Designing a minibinder for a phage head-tail connector protein

The target was a phage gp6-like head-tail connector protein from Eubacteriales, or possibly one domain of it.

Target sequence: MTAAGRAAEADERLAACKKYMKVDYDEDDELIAGLMQANDAYLSGAGVRREINPAQHDLIVQAMTLQMYDARGADTPQQALETVPPVVRQMLNQLKLRCNYGGADDGGTSG

Starting binder, 64 residues: SGALVERVLSYIPDPKDREIFFEFLKSPDFRQKVPEVLGNVSPGEFALRVAMLKLYIAKVRRQQ

Structure prediction before any mutation:
């Protein structure tokens, strides 16, 4: 796995996210990529492994990113800091339930 | 604290965005809110909350 391969995948992921969000201009690319990175880190910290299902992971990141992007109506910077959209929390709960439905995750992974 | 502010700035590379963030820090209410909200959260939650702040900064920039 190379740095160039990761950069190309990140660019592809950004483009797919913008398509999902129906953003067809580049002005917010850095902002959107930052939201995606924050959501990637959040899901990873919660124990969600992207490699298990990259397509589902990325769809959830796209949905979370859109909800955050659409929620940019805070009236003050204090409100912005205090706000975590309910969809973000709801999606995490659903993923944890899927990870905890039993069977596949009950002993770790051997290869 | 200064460490927390520096950590927030690590997510805000654009100098113009940083200027807006520094304007927010002039408000006592915002200065108090930073450690209250960000001082005891996981790294992932920290990143999400700073991302929400960056959205607000982008809104402010568009109104300028």

The target's site was largely helical, with nonpolar Leu31, Leu35, Met68, Pro77 and Leu81 bordered by charged Asp28, Glu82 and Arg89. All structures were computed models, and every binding outcome was a prediction drawn from them. Each round edited the baseline, the best binder so far, which was replaced only when a variant came out ahead.

1. The first round changed arginine 49 to glutamate and arginine 62 to histidine. Arg49 had hydrogen-bonded to the target's backbone at Leu81 and Glu82, while Arg62 had paired with target Asp28. The variant came out far behind in the prediction, with no reliable placement on the target. Glutamate cannot donate those hydrogen bonds and histidine is mostly uncharged, so either edit might have removed an anchor.

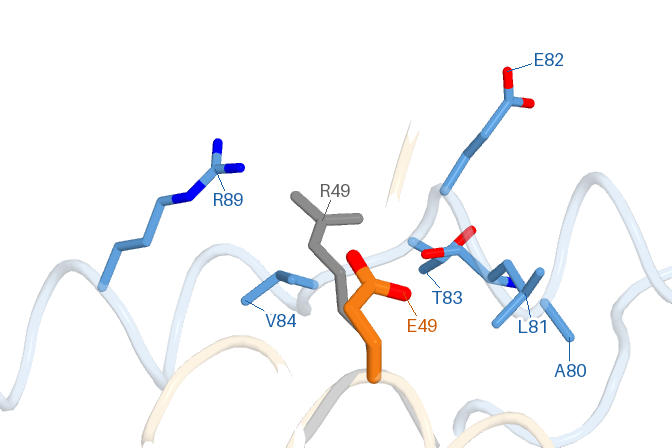
Arginine 49 to glutamate, overlaid on the baseline pose near target Leu81, Glu82 and Arg89, with the old side chain gray, the new orange and target residues blue. These views use one predicted model apiece and draw its polar contacts as dashes; some don't hold up in repeat predictions, and the text doesn't count them.

2. Aspartate 29 to phenylalanine accompanied leucine 55 to alanine. Asp29 had grazed target Gln78, and Leu55 had nestled among target Leu31, Leu35, Met68 and Arg72. The prediction put this pair behind. Phe29 rested on Gln78, but Ala55 reached only Leu31, probably leaving a nonpolar hollow underfilled.

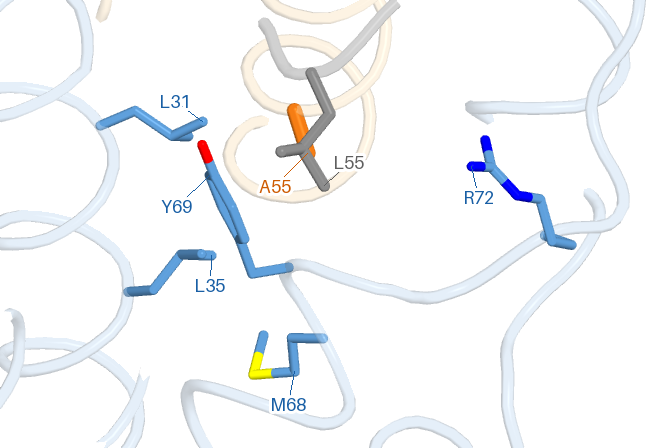
Leucine 55 to alanine, with target Leu31, Leu35, Met68 and Arg72.

3. The next edits were leucine 53 to lysine and leucine 55 to asparagine. Leu53 had lain against target Pro77 and Leu81, and Leu55 in its hollow. The variant fell far behind in the prediction. No dependable pose emerged, plausibly because polar groups are costly to bury against nonpolar surfaces.

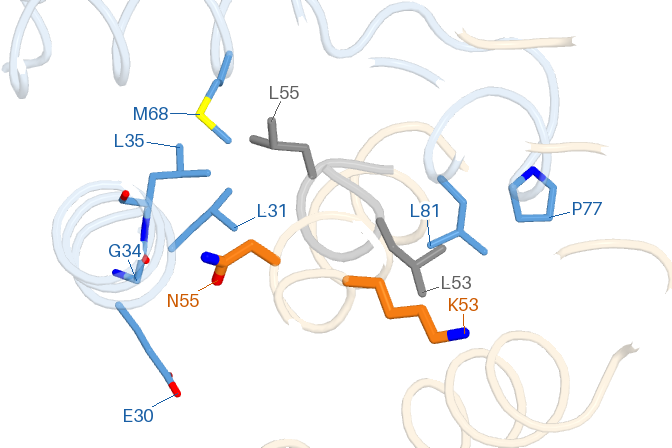
Leucine 55 to asparagine and leucine 53 to lysine, overlaid on the baseline pose near target Leu31, Leu35, Pro77 and Leu81.

4. This round made valine 8 to isoleucine and glycine 44 to glutamate. Val8 had no steady target contact, and Gly44 had brushed target Ala41 and Tyr42. The variant came out about level in the prediction, so the baseline stood. Ile8 stayed clear, while Glu44 met target Tyr42, Gly45 and Leu95. Binder Arg49 lost target Val84, perhaps offsetting any gain.

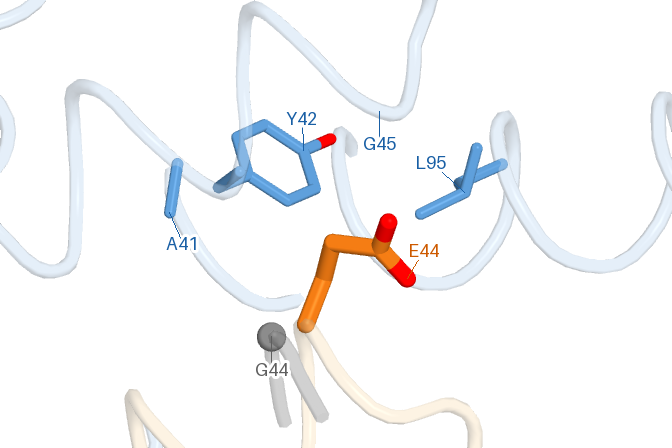
Glycine 44 to glutamate, with target Ala41, Tyr42, Gly45 and Leu95.

5. Phenylalanine 24 to methionine came with glutamate 45 to aspartate. Phe24 had rested on target Pro77, and Glu45 had skimmed target Tyr42. The pair came out ahead in the prediction and became the baseline. Both new residues kept the same partners, while binder Tyr56 lost its hold on target Asp75. The contacts did not explain the gain.

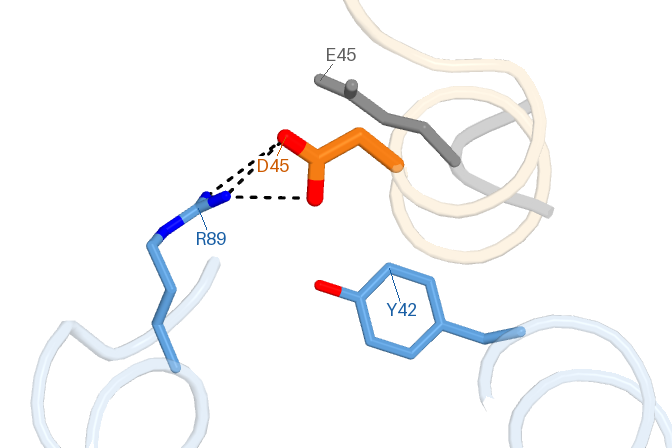
Glutamate 45 to aspartate, with target Tyr42 and Arg89.

6. Leucine 53 to valine was paired with tyrosine 56 to arginine. Leu53 had touched target Pro77 and Leu81, and Tyr56 had covered target Ala74, Thr76, Pro77 and Ala80. The prediction left the variant far behind, without a trustworthy pose. Shortening the leucine and trading a flat ring for a flexible, charged chain probably disrupted packing around the proline.

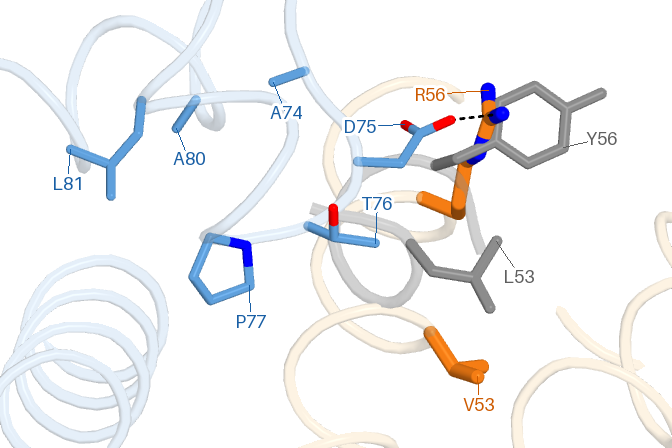
Tyrosine 56 to arginine and leucine 53 to valine, with target Thr76, Pro77, Ala80 and Leu81.

7. The edits were phenylalanine 30 to tyrosine and alanine 58 to glycine. Phe30 had spanned target Pro77, Gln78 and Leu81, while Ala58 had touched target Leu31. This variant also finished far behind in the prediction, its placement uncertain. The added hydroxyl may have fitted poorly, or glycine may have loosened the binder's fourth helix.

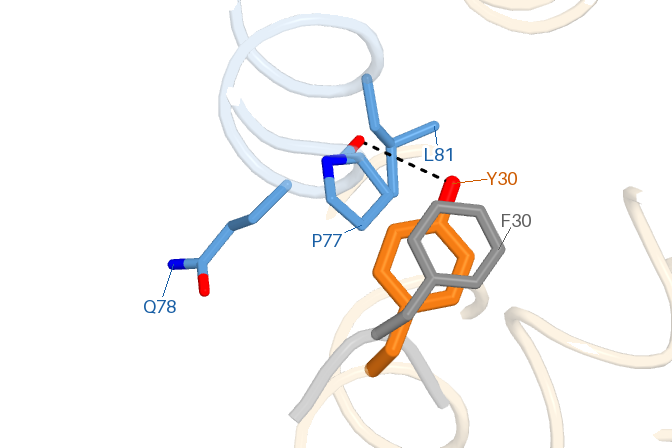
Phenylalanine 30 to tyrosine, with target Pro77, Gln78 and Leu81.

8. Aspartate 29 to glutamine joined phenylalanine 30 to glutamate, where Asp29 had grazed target Gln78 and Phe30 had covered the adjoining patch. The variant came out far behind in the prediction. Gln29 still only grazed Gln78, and Glu30 kept target Pro77 and Gln78 but lost Leu81. A new salt bridge from binder Lys59 to target Asp75 apparently could not make up for the missing ring.

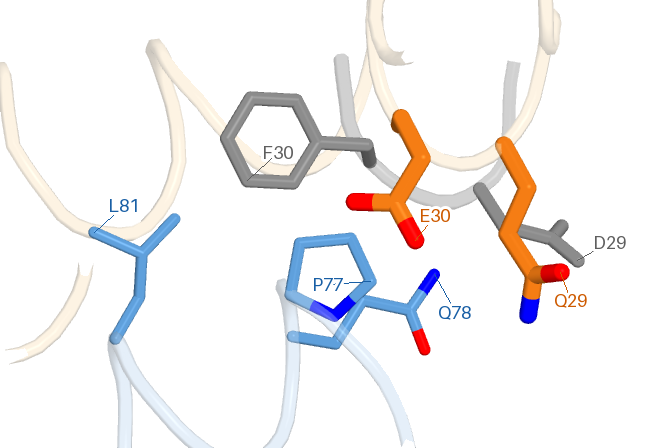
Phenylalanine 30 to glutamate and aspartate 29 to glutamine, with target Pro77, Gln78 and Leu81.

9. Next came phenylalanine 30 to leucine and leucine 55 to isoleucine. Phe30 had reached from target Pro77 to Leu81, and in this baseline Leu55 had touched target Leu31, Leu35 and Arg72. The prediction placed the pair far behind. Leu30 lost Leu81, and Ile55 touched only target Leu35 and Met68. Both replacements were nonpolar, which suggested that shape mattered too.

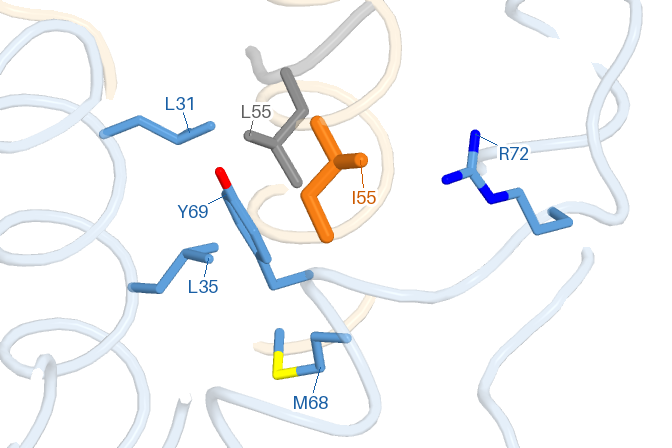
Leucine 55 to isoleucine, with target Leu31, Leu35, Met68 and Arg72.

10. Arginine 49 to leucine was combined with tyrosine 56 to arginine. Arg49 had hydrogen-bonded to the backbone of target Leu81, and Tyr56 had lain over the surface around target Pro77. The result was far behind in the prediction, with no convincing pose. Like glutamate earlier, leucine could not supply that bond, although losing the tyrosine ring might have been enough.

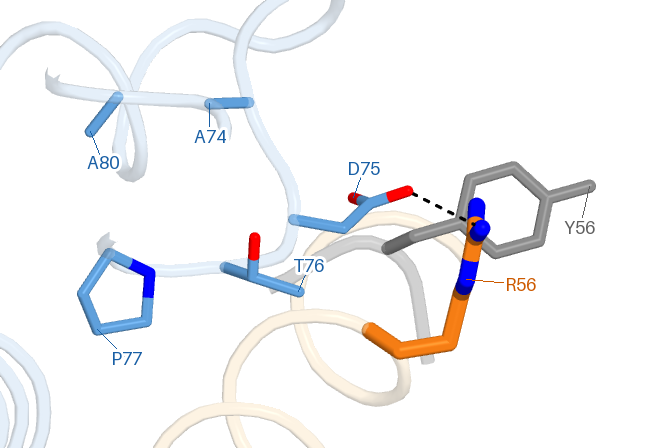
Tyrosine 56 to arginine, with target Ala74, Thr76, Pro77 and Ala80.

11. This round changed valine 37 to isoleucine and glycine 44 to alanine. Val37 had touched target Leu81, and Gly44 had brushed target Tyr42. The variant came out behind in the prediction. Ala44 settled against Tyr42 and Ile37 also reached target Glu82, while binder Lys33 stopped packing there. The larger Ile37 may have crowded the lysine.

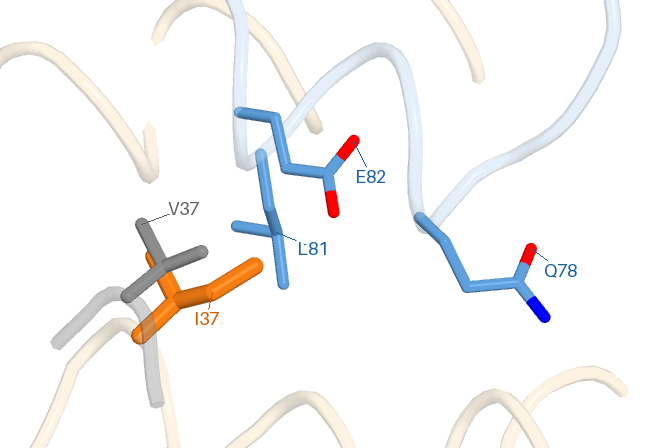
Valine 37 to isoleucine, with target Gln78, Leu81 and Glu82.

12. Proline 35 to valine went with alanine 51 to asparagine. Pro35 had no lasting target contact, and Ala51 had lightly touched target Leu35, Ala38 and Met68. In the prediction, the pair landed far behind. Val35 stayed off the target, while Asn51 pressed against Leu35 and Ala38, and binder Ala58 lost target Leu31. The polar amide probably suited this tight spot poorly, though removing proline could have altered the fold.

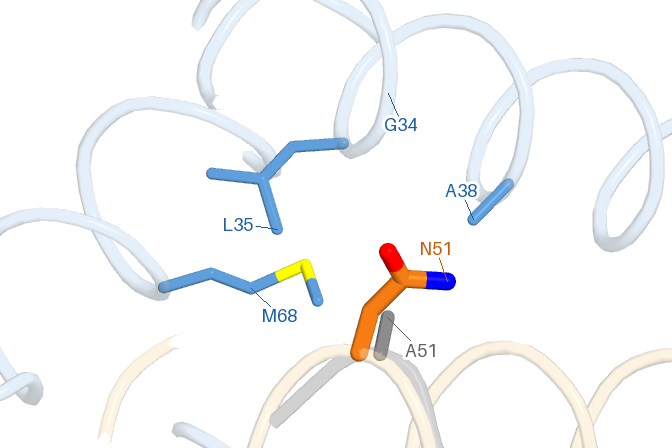
Alanine 51 to asparagine, with target Leu35, Ala38 and Met68.

13. The edits were aspartate 45 to glutamate and lysine 54 to leucine. Asp45 had skimmed target Tyr42, and Lys54 had made no steady contact. The prediction put the variant ahead, and it became the baseline. Glu45 formed a salt bridge with target Arg89, Leu54 lay on target Gly34, and binder Tyr11 gained target Gln37 and Ala38. Leucine plausibly suited the exposed surface at the glycine, but neither edit was tested alone.

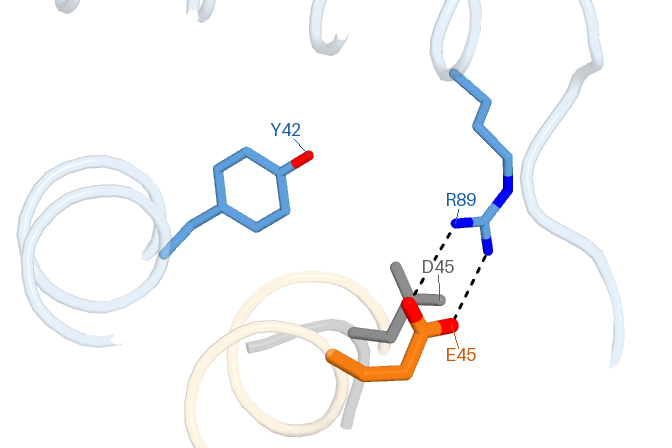
Aspartate 45 to glutamate, with target Tyr42 and Arg89.

14. Valine 37 to leucine accompanied leucine 54 to lysine. Val37 had rested on target Leu81, and Leu54 on target Gly34. This pair came out behind in the prediction. Leu37 added target Glu82, but Lys54 held no contact and binder Tyr11 left target Gln37 and Ala38. That hinted that Leu54 supported the tyrosine's packing, although extra bulk at binder position 37 might also have hurt.

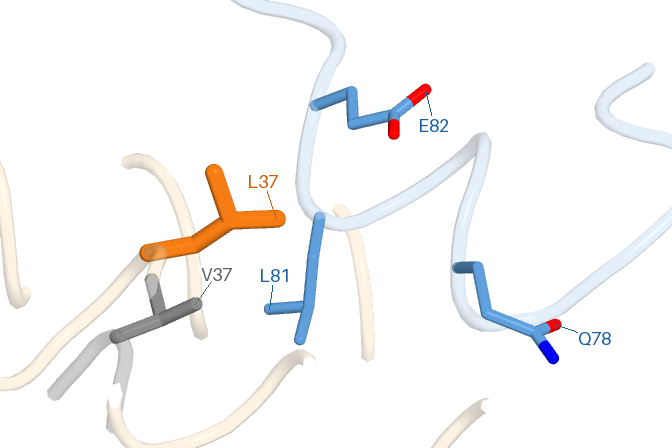
Valine 37 to leucine, with target Gln78, Leu81 and Glu82.

15. Aspartate 29 to threonine came with glycine 44 to isoleucine. Asp29 had touched target Gln78, and Gly44 had grazed target Ala41, Tyr42 and Gly45. The variant ended far behind in the prediction. Thr29 kept Gln78 and Ile44 met target Ala41, Tyr42 and Leu95, but binder Glu45 lost its salt bridge. Since glutamate had been tolerated at position 44, branching near the backbone seemed a likelier problem than size alone.

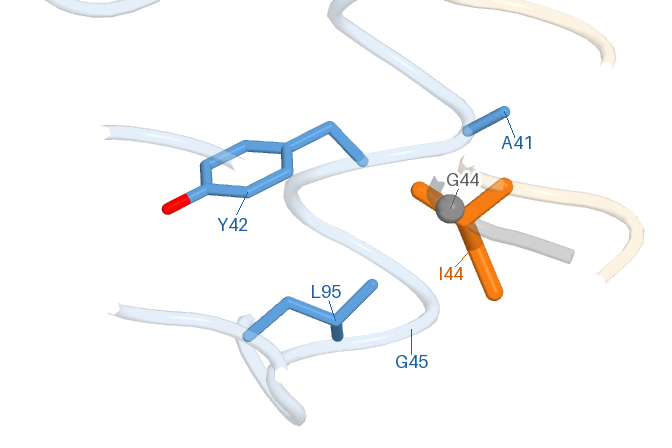
Glycine 44 to isoleucine, with target Ala41, Tyr42, Gly45 and Leu95.

16. Serine 10 to glycine was paired with alanine 47 to glutamine. Ser10 had made a backbone hydrogen bond with target Gln37, and Ala47 had fitted against target Ala38, Ala41 and Tyr42. The prediction set the variant far behind. Gly10 lost contact, Gln47 only grazed the two alanines, and binder Tyr11 lost its packing. Glutamine may have been too long, or glycine may have weakened the first helix.

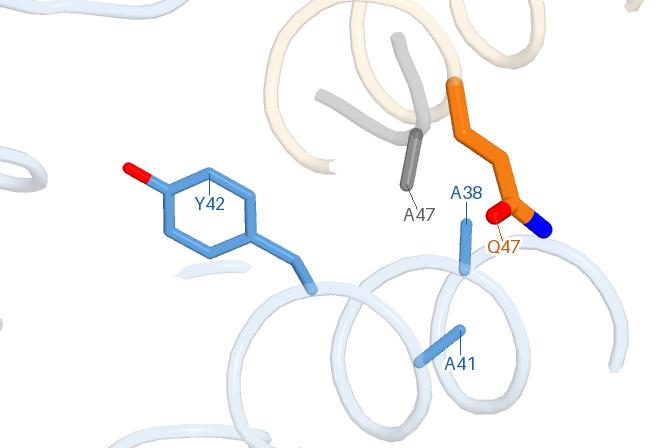
Alanine 47 to glutamine, with target Ala38, Ala41 and Tyr42.

The best design was the baseline from round 13, which came out far ahead of the start in the prediction, with a confidently modeled interface. Because position 45 had returned to glutamate, its only net edits were phenylalanine 24 to methionine and lysine 54 to leucine.

Final binder: SGALVERVLSYIPDPKDREIFFEMLKSPDFRQKVPEVLGNVSPGEFALRVAMLLLYIAKVRRQQ

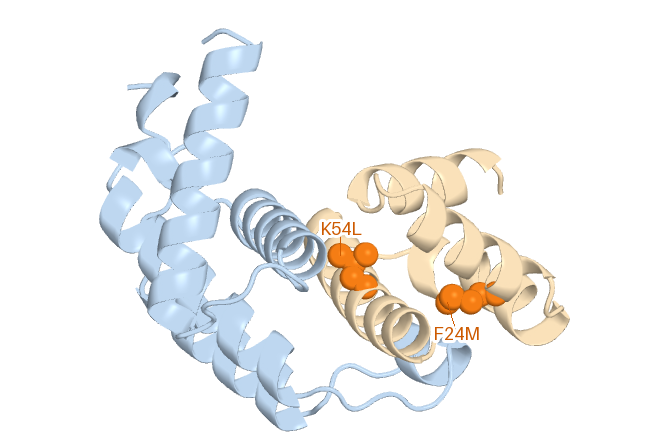
The whole final complex, with the target pale blue, the binder pale orange and the side chains that differ from the start as orange spheres.

The predictions favored a closely fitted nonpolar face on the binder's fourth helix. Leu55 suited the hollow at target Leu31, Leu35 and Met68, Leu54 covered target Gly34, and alanines at binder positions 47, 51 and 58 allowed close approach. The target's Pro77 to Leu81 patch was best served by the rings of binder Phe30 and Tyr56, alongside Leu53, Met24 and a compact Val37.

At the rim, the favored design had Arg49 donating hydrogen bonds to the target's backbone, with binder Lys33, Glu45, Lys59 and Arg62 pairing with target Glu82, Arg89, Asp75 and Asp28 respectively. Because edits came in pairs, individual contributions remained inferences. The predictions argued against putting polar groups into the nonpolar patches, reshaping Phe30 or Leu55, enlarging the close-fitting alanines, or introducing glycine into helices.